# Mutating a nanobody against an RND transporter

The target was an RND transporter from *Achromobacter pulmonis*.

Target sequence: MNALYAVDQIDLVRAQKRAYEAEKLRNERWLTAGEGNRTDVLETQARFDLALAQEIEARDGLDVALQALAALVGREVRAQDLDPLGRGFVVAPLEPGDFAY

Starting nanobody, numbered sequentially along its chain: QVQLVESGGGVVQAGGSLRLSCAASGSTLSNYVAAWYRQAPGNVRRLVAAIGRSGRYTNYEDSVRGRFTISRDNAENTVSLQMNSLKPEDTAIYYCNVFPSLLGPGSDEDSWGQGTQVTVSS

Folding the sequences together gives this model.
């Protein structure tokens, strides 16, 4: 898995989660004000919950990619280290870094 | 700190096309996630499309998938939304938004444009 691909996935889910969170809050306010309905609130809650689960999954994917990269380079790699490595530093299943052991 | 200016809105017949553009100043967009939102009258602002910092990965709201294309040009510091096969329900104010990528600046502060009106008449 490419670590930069994982970052891009987290970023896209963050955009989606931000949008659903804002919509959820507004629908809850509308319901409290008597202008909305419970179906809209439940629907936006479900979409927000799905986006949150997707973010967790994407962050787990980043952790896996960083572990594979650490095995390849022989030292711990943190997410903040990726920017200096961003020009095509790619973690794919590699011979010594396969992390079989 | 990033300032955004949208352009390209207007009135168009159903089935037509428009291209929205968002120009950034004050900082480069290379480490920002970019998105287009829209707000129809009486409704909340909703995500239309998002694009990652590299421009390689995108996501779209279901109702626009296959009709709209988000793109970015980091050298020109712009984000664009090509809107094809426009329908009356696409009528809204469209807003450009950027926020830092996970690898971007440490601030979680986002920036918004002032919006550009798109009106699709039948």

All structures and binding outcomes here were predicted from models of the complex, and none was measured.

## 1. Arg53Tyr + Ser54Arg

In the nanobody's CDR2, Arg53 grazed target Leu4 and Asp8, while Ser54 only just reached Asp8. The modelled interface improved with these mutations, and the variant became the template for further changes.

The nanobody shifted, with Tyr53 resting on target Arg87. Arg54 lay against target Leu4 and formed a salt bridge with Asp8. Arginine's hydrocarbon stem and charged tip plausibly suited this pair of neighbours, though either mutation could have contributed.

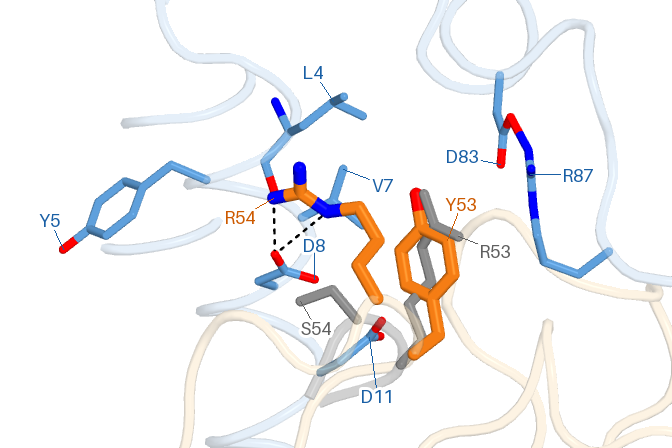
Arg53Tyr + Ser54Arg, with old side chains gray, new ones orange, and target residues including Leu4, Asp8 and Arg87 blue. In every panel, a dashed line is a polar contact in that particular model; the discussion ignores those that don't recur across predictions.

## 2. Ala35Tyr + Leu102Met

Ala35 in CDR1 had no lasting target contact. Leu102 in CDR3 touched target Val7 and Ile10 and made a backbone hydrogen bond to Asp11. This variant was predicted to bind far worse and was discarded.

The nanobody could not be placed reliably, leaving no contacts to interpret. Tyrosine may have crowded its surroundings, or flexible methionine may have fitted the hydrophobic patch poorly.

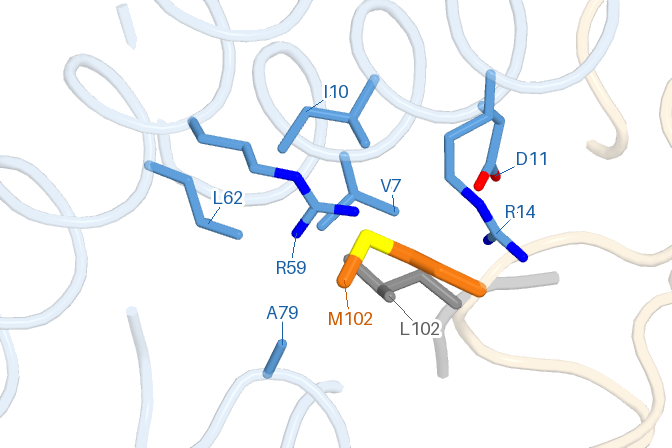
Leu102Met near target Val7, Ile10 and Asp11.

## 3. Arg54Leu

Leucine replaced the nanobody arginine that touched target Leu4 and paired with Asp8. The mutation was predicted to be strongly deleterious, so Arg54 stayed.

No dependable binding geometry emerged. Leucine offers hydrophobic surface but cannot pair with a carboxylate, which suggested that the salt bridge was an important part of arginine's contribution.

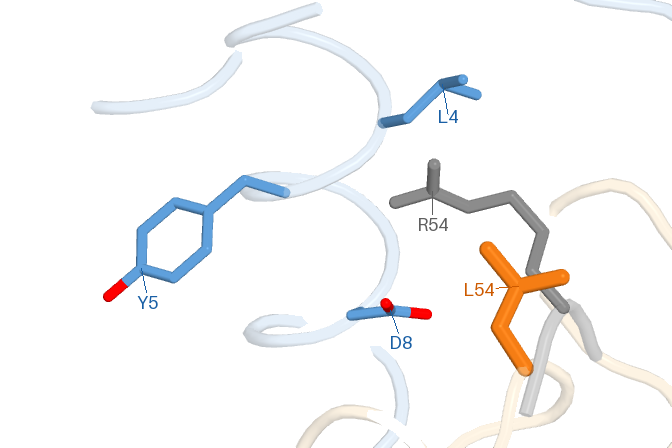
Arg54Leu beside target Leu4, Tyr5 and Asp8.

## 4. Tyr53Leu + Ser101Ala

In the template, Tyr53 rested on target Arg87, and Ser101 in CDR3 hydrogen-bonded to target Asp11. The variant underperformed in silico and was set aside.

Leu53 met target Pro84 and Arg54 gained contact with target Leu85, but Ala101 only brushed Asp11 and Arg14. Losing the serine hydroxyl may have outweighed the new packing, although the two mutations were not tested separately.

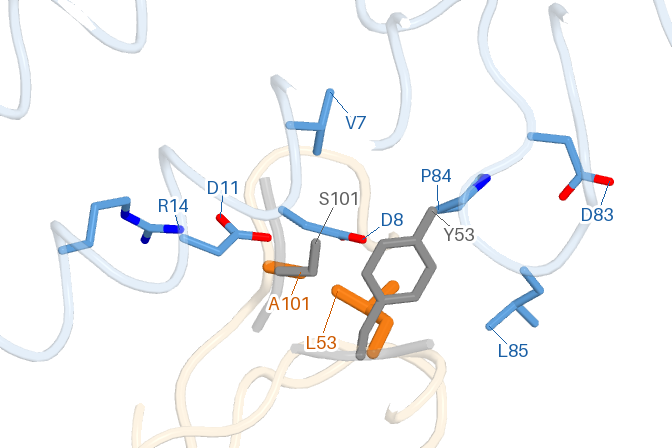
Tyr53Leu + Ser101Ala with target Asp11, Arg14, Pro84 and Leu85.

## 5. Ser30Gly

Ser30 in CDR1 made only glancing contact with target Arg87. Its replacement by glycine was predicted to be roughly neutral, and the template was retained.

Gly30 had no persistent contact with the target. The serine side chain had probably contributed little at this edge of the interface.

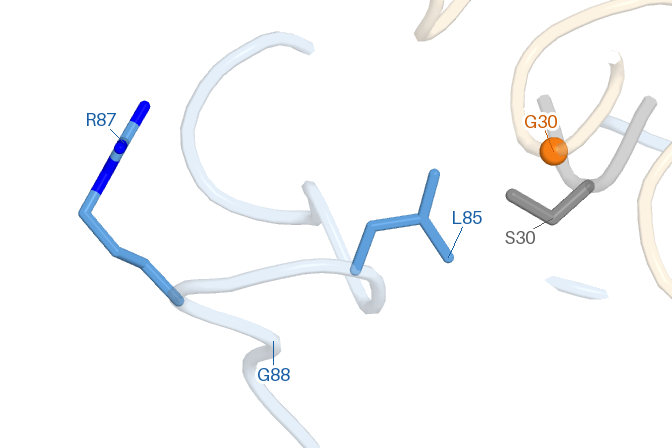
Ser30Gly near target Leu85, Arg87 and Gly88.

## 6. Leu102Tyr + Leu103Tyr

These CDR3 leucines covered hydrophobic target residues: Leu102 lay on Val7 and Ile10, and Leu103 on Val7, Ala79 and Leu82. With tyrosines in their place, the modelled interface deteriorated, and neither was kept.

Tyr102 preserved the backbone bond to target Asp11 and touched Ile10, Arg14 and Arg59, but left Val7. Tyr103 held only Val7. The larger, more polar rings seemed to follow this surface less closely than aliphatic side chains did.

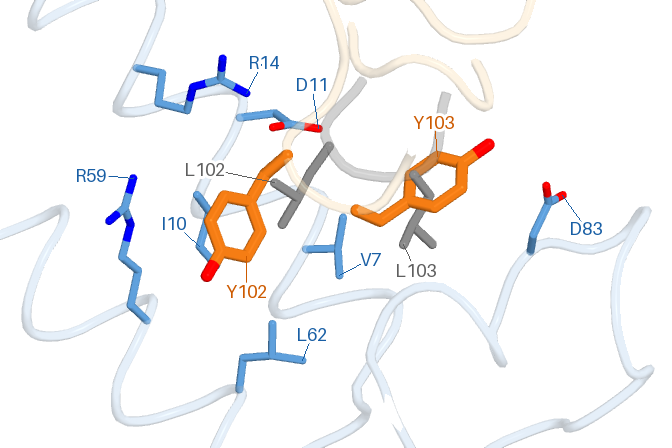
Leu102Tyr + Leu103Tyr with target Val7, Ile10, Arg14 and Arg59.

## 7. Tyr53Asn + Leu102Ile

The template's Tyr53 leaned on target Arg87, and its Leu102 on Val7 and Ile10. Predicted to bind more tightly, this variant became the new template.

Ile102 kept leucine's contacts, including the backbone bond, and added packing against target Asp11 and Arg14. Asn53 only skimmed Asp8 and Asp11. Elsewhere, nanobody Asp108 gained a backbone hydrogen bond to target Arg18, Leu47 moved from target Ala15 to Ala19, Tyr37 lost its bond to Ala15, and Arg45 approached the similarly charged target Arg26. Isoleucine's branching near the backbone may have seated CDR3 better, but its effect could not be separated from asparagine's.

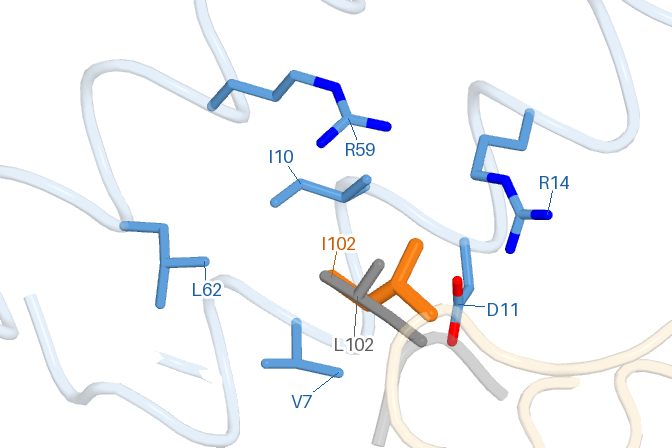
Leu102Ile among target Val7, Ile10, Asp11 and Arg14.

## 8. Phe99Ala + Ile102Leu

Phe99 in CDR3 lay across target Arg14, Ala15 and Arg18, while Ile102 touched Val7, Ile10, Asp11 and Arg14. The variant underperformed severely in silico and was dropped.

Its position on the target was uncertain. Because earlier templates had tolerated Leu102, removal of the broad phenyl ring was the likelier cause.

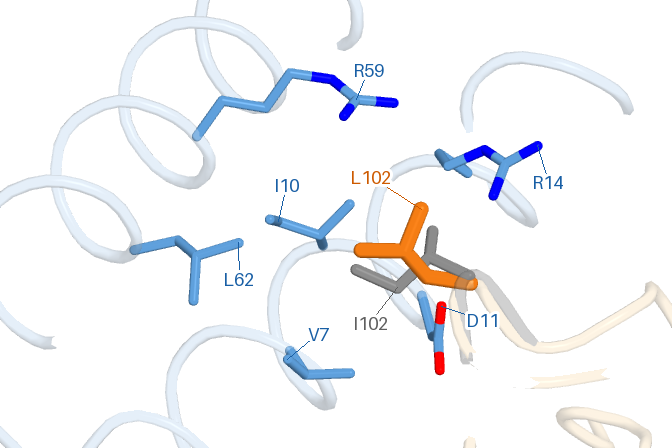
Ile102Leu near target Val7, Ile10, Asp11 and Arg14.

## 9. Asn53Ser + Arg54Ser

Nanobody Asn53 lightly touched target Asp8 and Asp11, and Arg54 engaged Leu4 and Asp8. With serine at both positions, the nanobody was predicted to bind much more weakly, so the template stood.

The binding geometry shifted, and Ser53 made no stable contact. Ser54 hydrogen-bonded to target Asp8, but this short, neutral side chain apparently could not replace arginine's charge and reach, consistent with Arg54Leu.

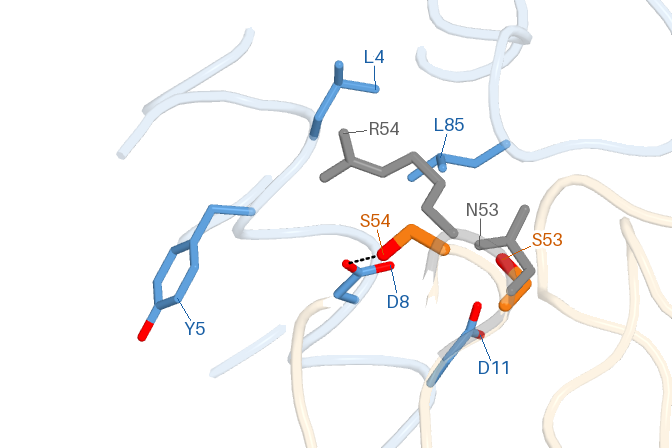
Asn53Ser + Arg54Ser beside target Leu4, Asp8 and Asp11.

## 10. Ile102Phe + Asp108Thr

Ile102 sat against target Val7, Ile10, Asp11 and Arg14. Asp108, also in CDR3, made a salt bridge with Arg14 and a backbone hydrogen bond to Arg18. The modelled interface deteriorated sharply, and both mutations were rejected.

The nanobody moved, and Thr108 had no consistent partner. Phe102 retained only its packing against target Ile10 and backbone bond to Asp11. Both an ill-fitting ring and the lost charge pair could have contributed.

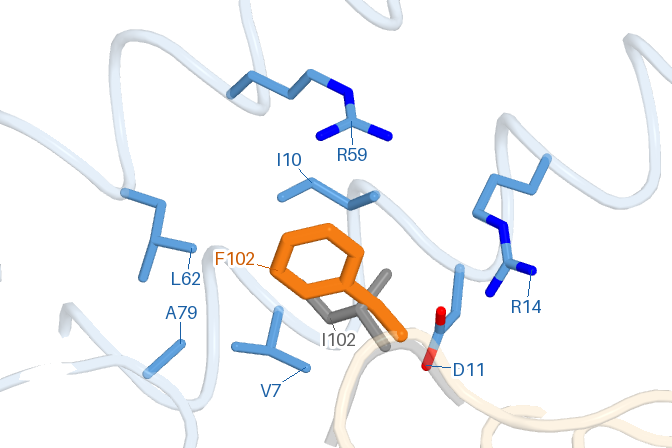
Ile102Phe with target Val7, Ile10, Asp11 and Arg14.

## 11. Arg54Ile + Pro100Glu

Nanobody Arg54 contacted target Leu4 and Asp8, while Pro100 in CDR3 made a backbone hydrogen bond to Arg14. The combination was predicted to be highly deleterious and went no further.

Modelling gave no trustworthy arrangement of the complex. The outcome matched the other losses of Arg54, though replacing a rigid proline might also have loosened CDR3.

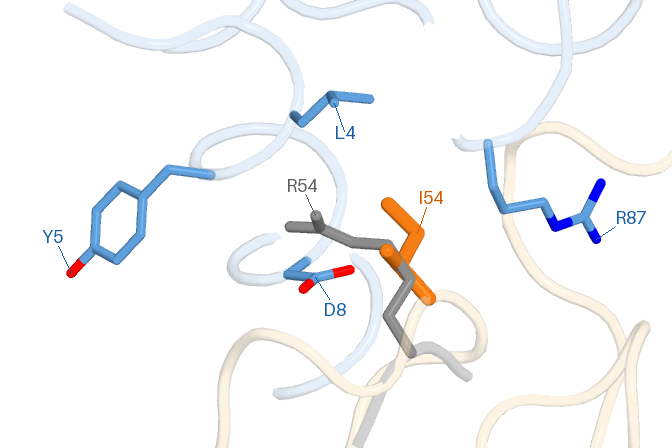
Arg54Ile near target Leu4, Tyr5 and Asp8.

## 12. Phe99Tyr + Asp108Ser

Nanobody Phe99 and Asp108 both engaged target Arg14 and Arg18, with Phe99 also covering Ala15. This variant was predicted to bind far worse, leaving the template unchanged.

No convincing placement was found, so contacts could not explain the result. As in variant 10, the negative charge facing target Arg14 was gone, but tyrosine's added hydroxyl may also have been hard to accommodate.

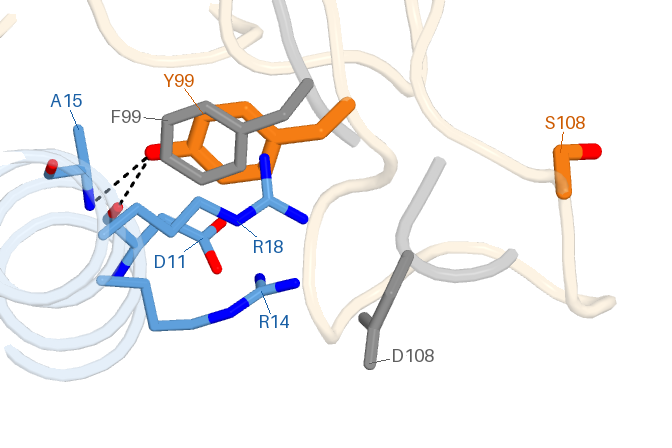
Phe99Tyr + Asp108Ser with target Arg14, Ala15 and Arg18.

## 13. Ser101Gln

The template's Ser101 hydrogen-bonded to target Asp11. Glutamine at this position underperformed by a wide margin in silico, and serine was kept.

Gln101 lost the bond and merely brushed target Val7, Asp11 and Arg14. Despite some new contacts elsewhere, nanobody Ile102 lost Val7 and Asp108 lost its backbone bond to Arg18. Glutamine can form hydrogen bonds too, but it was probably too long to make this one and unsettled the loop.

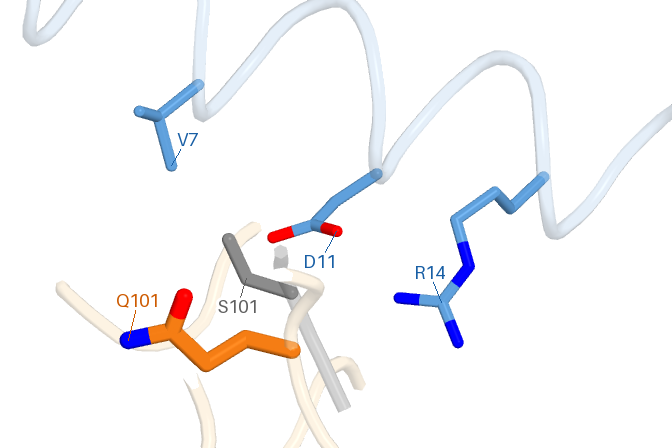
Ser101Gln beside target Val7, Asp11 and Arg14.

## 14. Tyr57Leu

Tyr57 in CDR2 rested against target Tyr5 and Asp8. Changing it to leucine was predicted to be beneficial, and the variant became the template.

Leu57 kept both contacts and also reached target Gln9 and Leu12, while nanobody Ile102 gave up its packing against Asp11. The branched side chain probably nestled between turns of the target helix better than a flat ring, letting a smaller residue reach more neighbours.

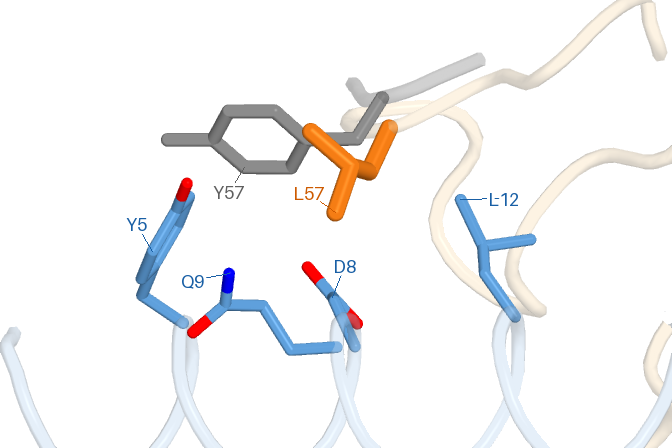
Tyr57Leu against target Tyr5, Asp8, Gln9 and Leu12.

## 15. Pro100Ile + Leu103Glu

Nanobody Pro100 made a backbone bond to target Arg14, and Leu103 touched Val7, Ala79 and Asp83. The variant was predicted to bind more weakly and was not adopted.

Ile100 preserved the backbone bond. Glu103 stayed on target Val7 but left Ala79 and placed its negative charge near Asp83. Repulsion and reduced hydrophobic contact offered a likely explanation, without excluding a cost from losing proline.

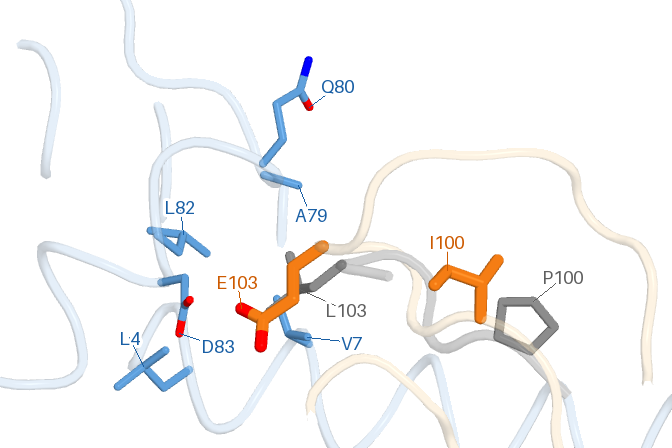
Pro100Ile + Leu103Glu with target Val7, Ala79 and Asp83.

## 16. Val33Ala

Val33 in CDR1 sat against target Asp11. When it was trimmed to alanine, the modelled interface deteriorated greatly, so valine remained.

Ala33 still touched Asp11. Nanobody Tyr37 and Leu47 gained contacts with target Ala15, while Leu47 left Ala19 and Arg46 lost packing against Glu23. These changes did not clearly explain so large an effect; valine's bulk may have helped set the nanobody's angle on the helix.

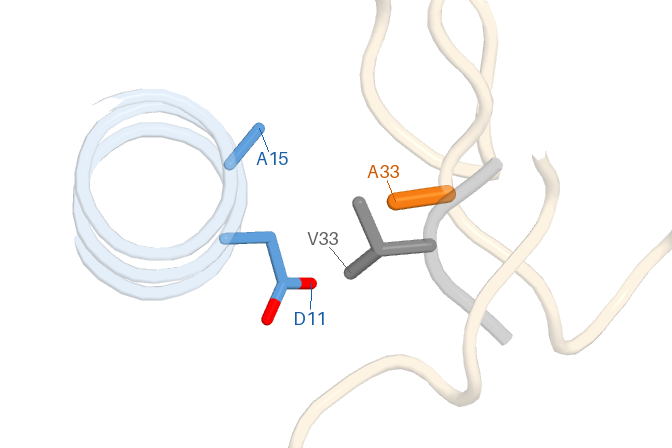
Val33Ala near target Asp11 and Ala15.

## 17. Phe99Glu

The ring of nanobody Phe99 spanned target Arg14, Ala15 and Arg18. Glutamate here was predicted to be deleterious and was not carried forward.

Glu99 kept Ala15 and formed a salt bridge with Arg18, and nanobody Asn59 gained a hydrogen bond to target Gln16. However, packing against both arginines was lost. The new polar contacts apparently did not make up for the ring's broad surface.

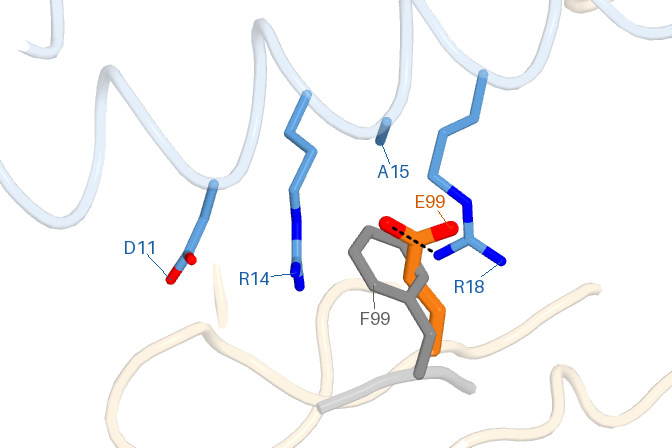
Phe99Glu with target Arg14, Ala15 and Arg18.

## What the predictions favor

The best design was variant 14, which carried Arg53Asn + Ser54Arg + Tyr57Leu + Leu102Ile. It was predicted to bind far better than the starting nanobody, and its interface was modelled with moderate confidence.

Final sequence: QVQLVESGGGVVQAGGSLRLSCAASGSTLSNYVAAWYRQAPGNVRRLVAAIGNRGRLTNYEDSVRGRFTISRDNAENTVSLQMNSLKPEDTAIYYCNVFPSILGPGSDEDSWGQGTQVTVSS

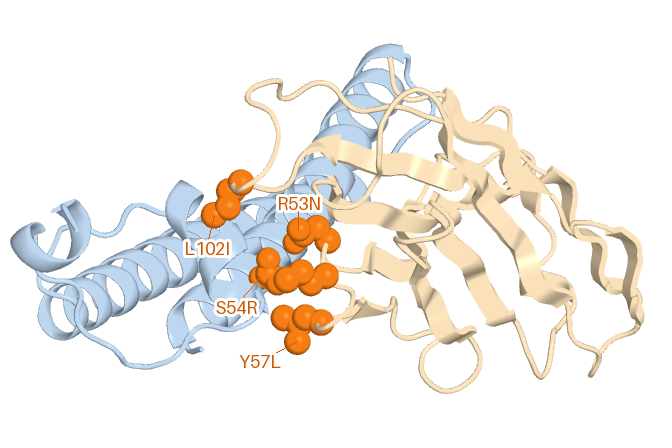
The final complex, with the target pale blue, the nanobody pale orange, and side chains that differ from the start as orange spheres.

The predictions favor a binder that follows the target's helical surface from Leu4 to Arg26, combining matched charges with close packing. On the nanobody, this means arginine at 54 facing target Asp8, a small hydrogen-bonding serine at 101 facing Asp11, and aspartates at 108 and 110 facing Arg14 and Arg18. Asp108 was changed only alongside other residues, and Asp110 was never varied, nor were the framework contacts Tyr37, Val44, Arg46 and Leu47.

For packing, the models favor phenylalanine at nanobody position 99 and branched aliphatic side chains elsewhere: Val33, Leu57 and, on evidence from paired mutations, Ile102 and Leu103. They argue against removing Arg54, shrinking Val33, lengthening Ser101 or trading the Phe99 ring for a charge. More tentatively, they also disfavor aromatic rings at 102 and 103, a neutral residue at 108, and a negative charge near target Asp83.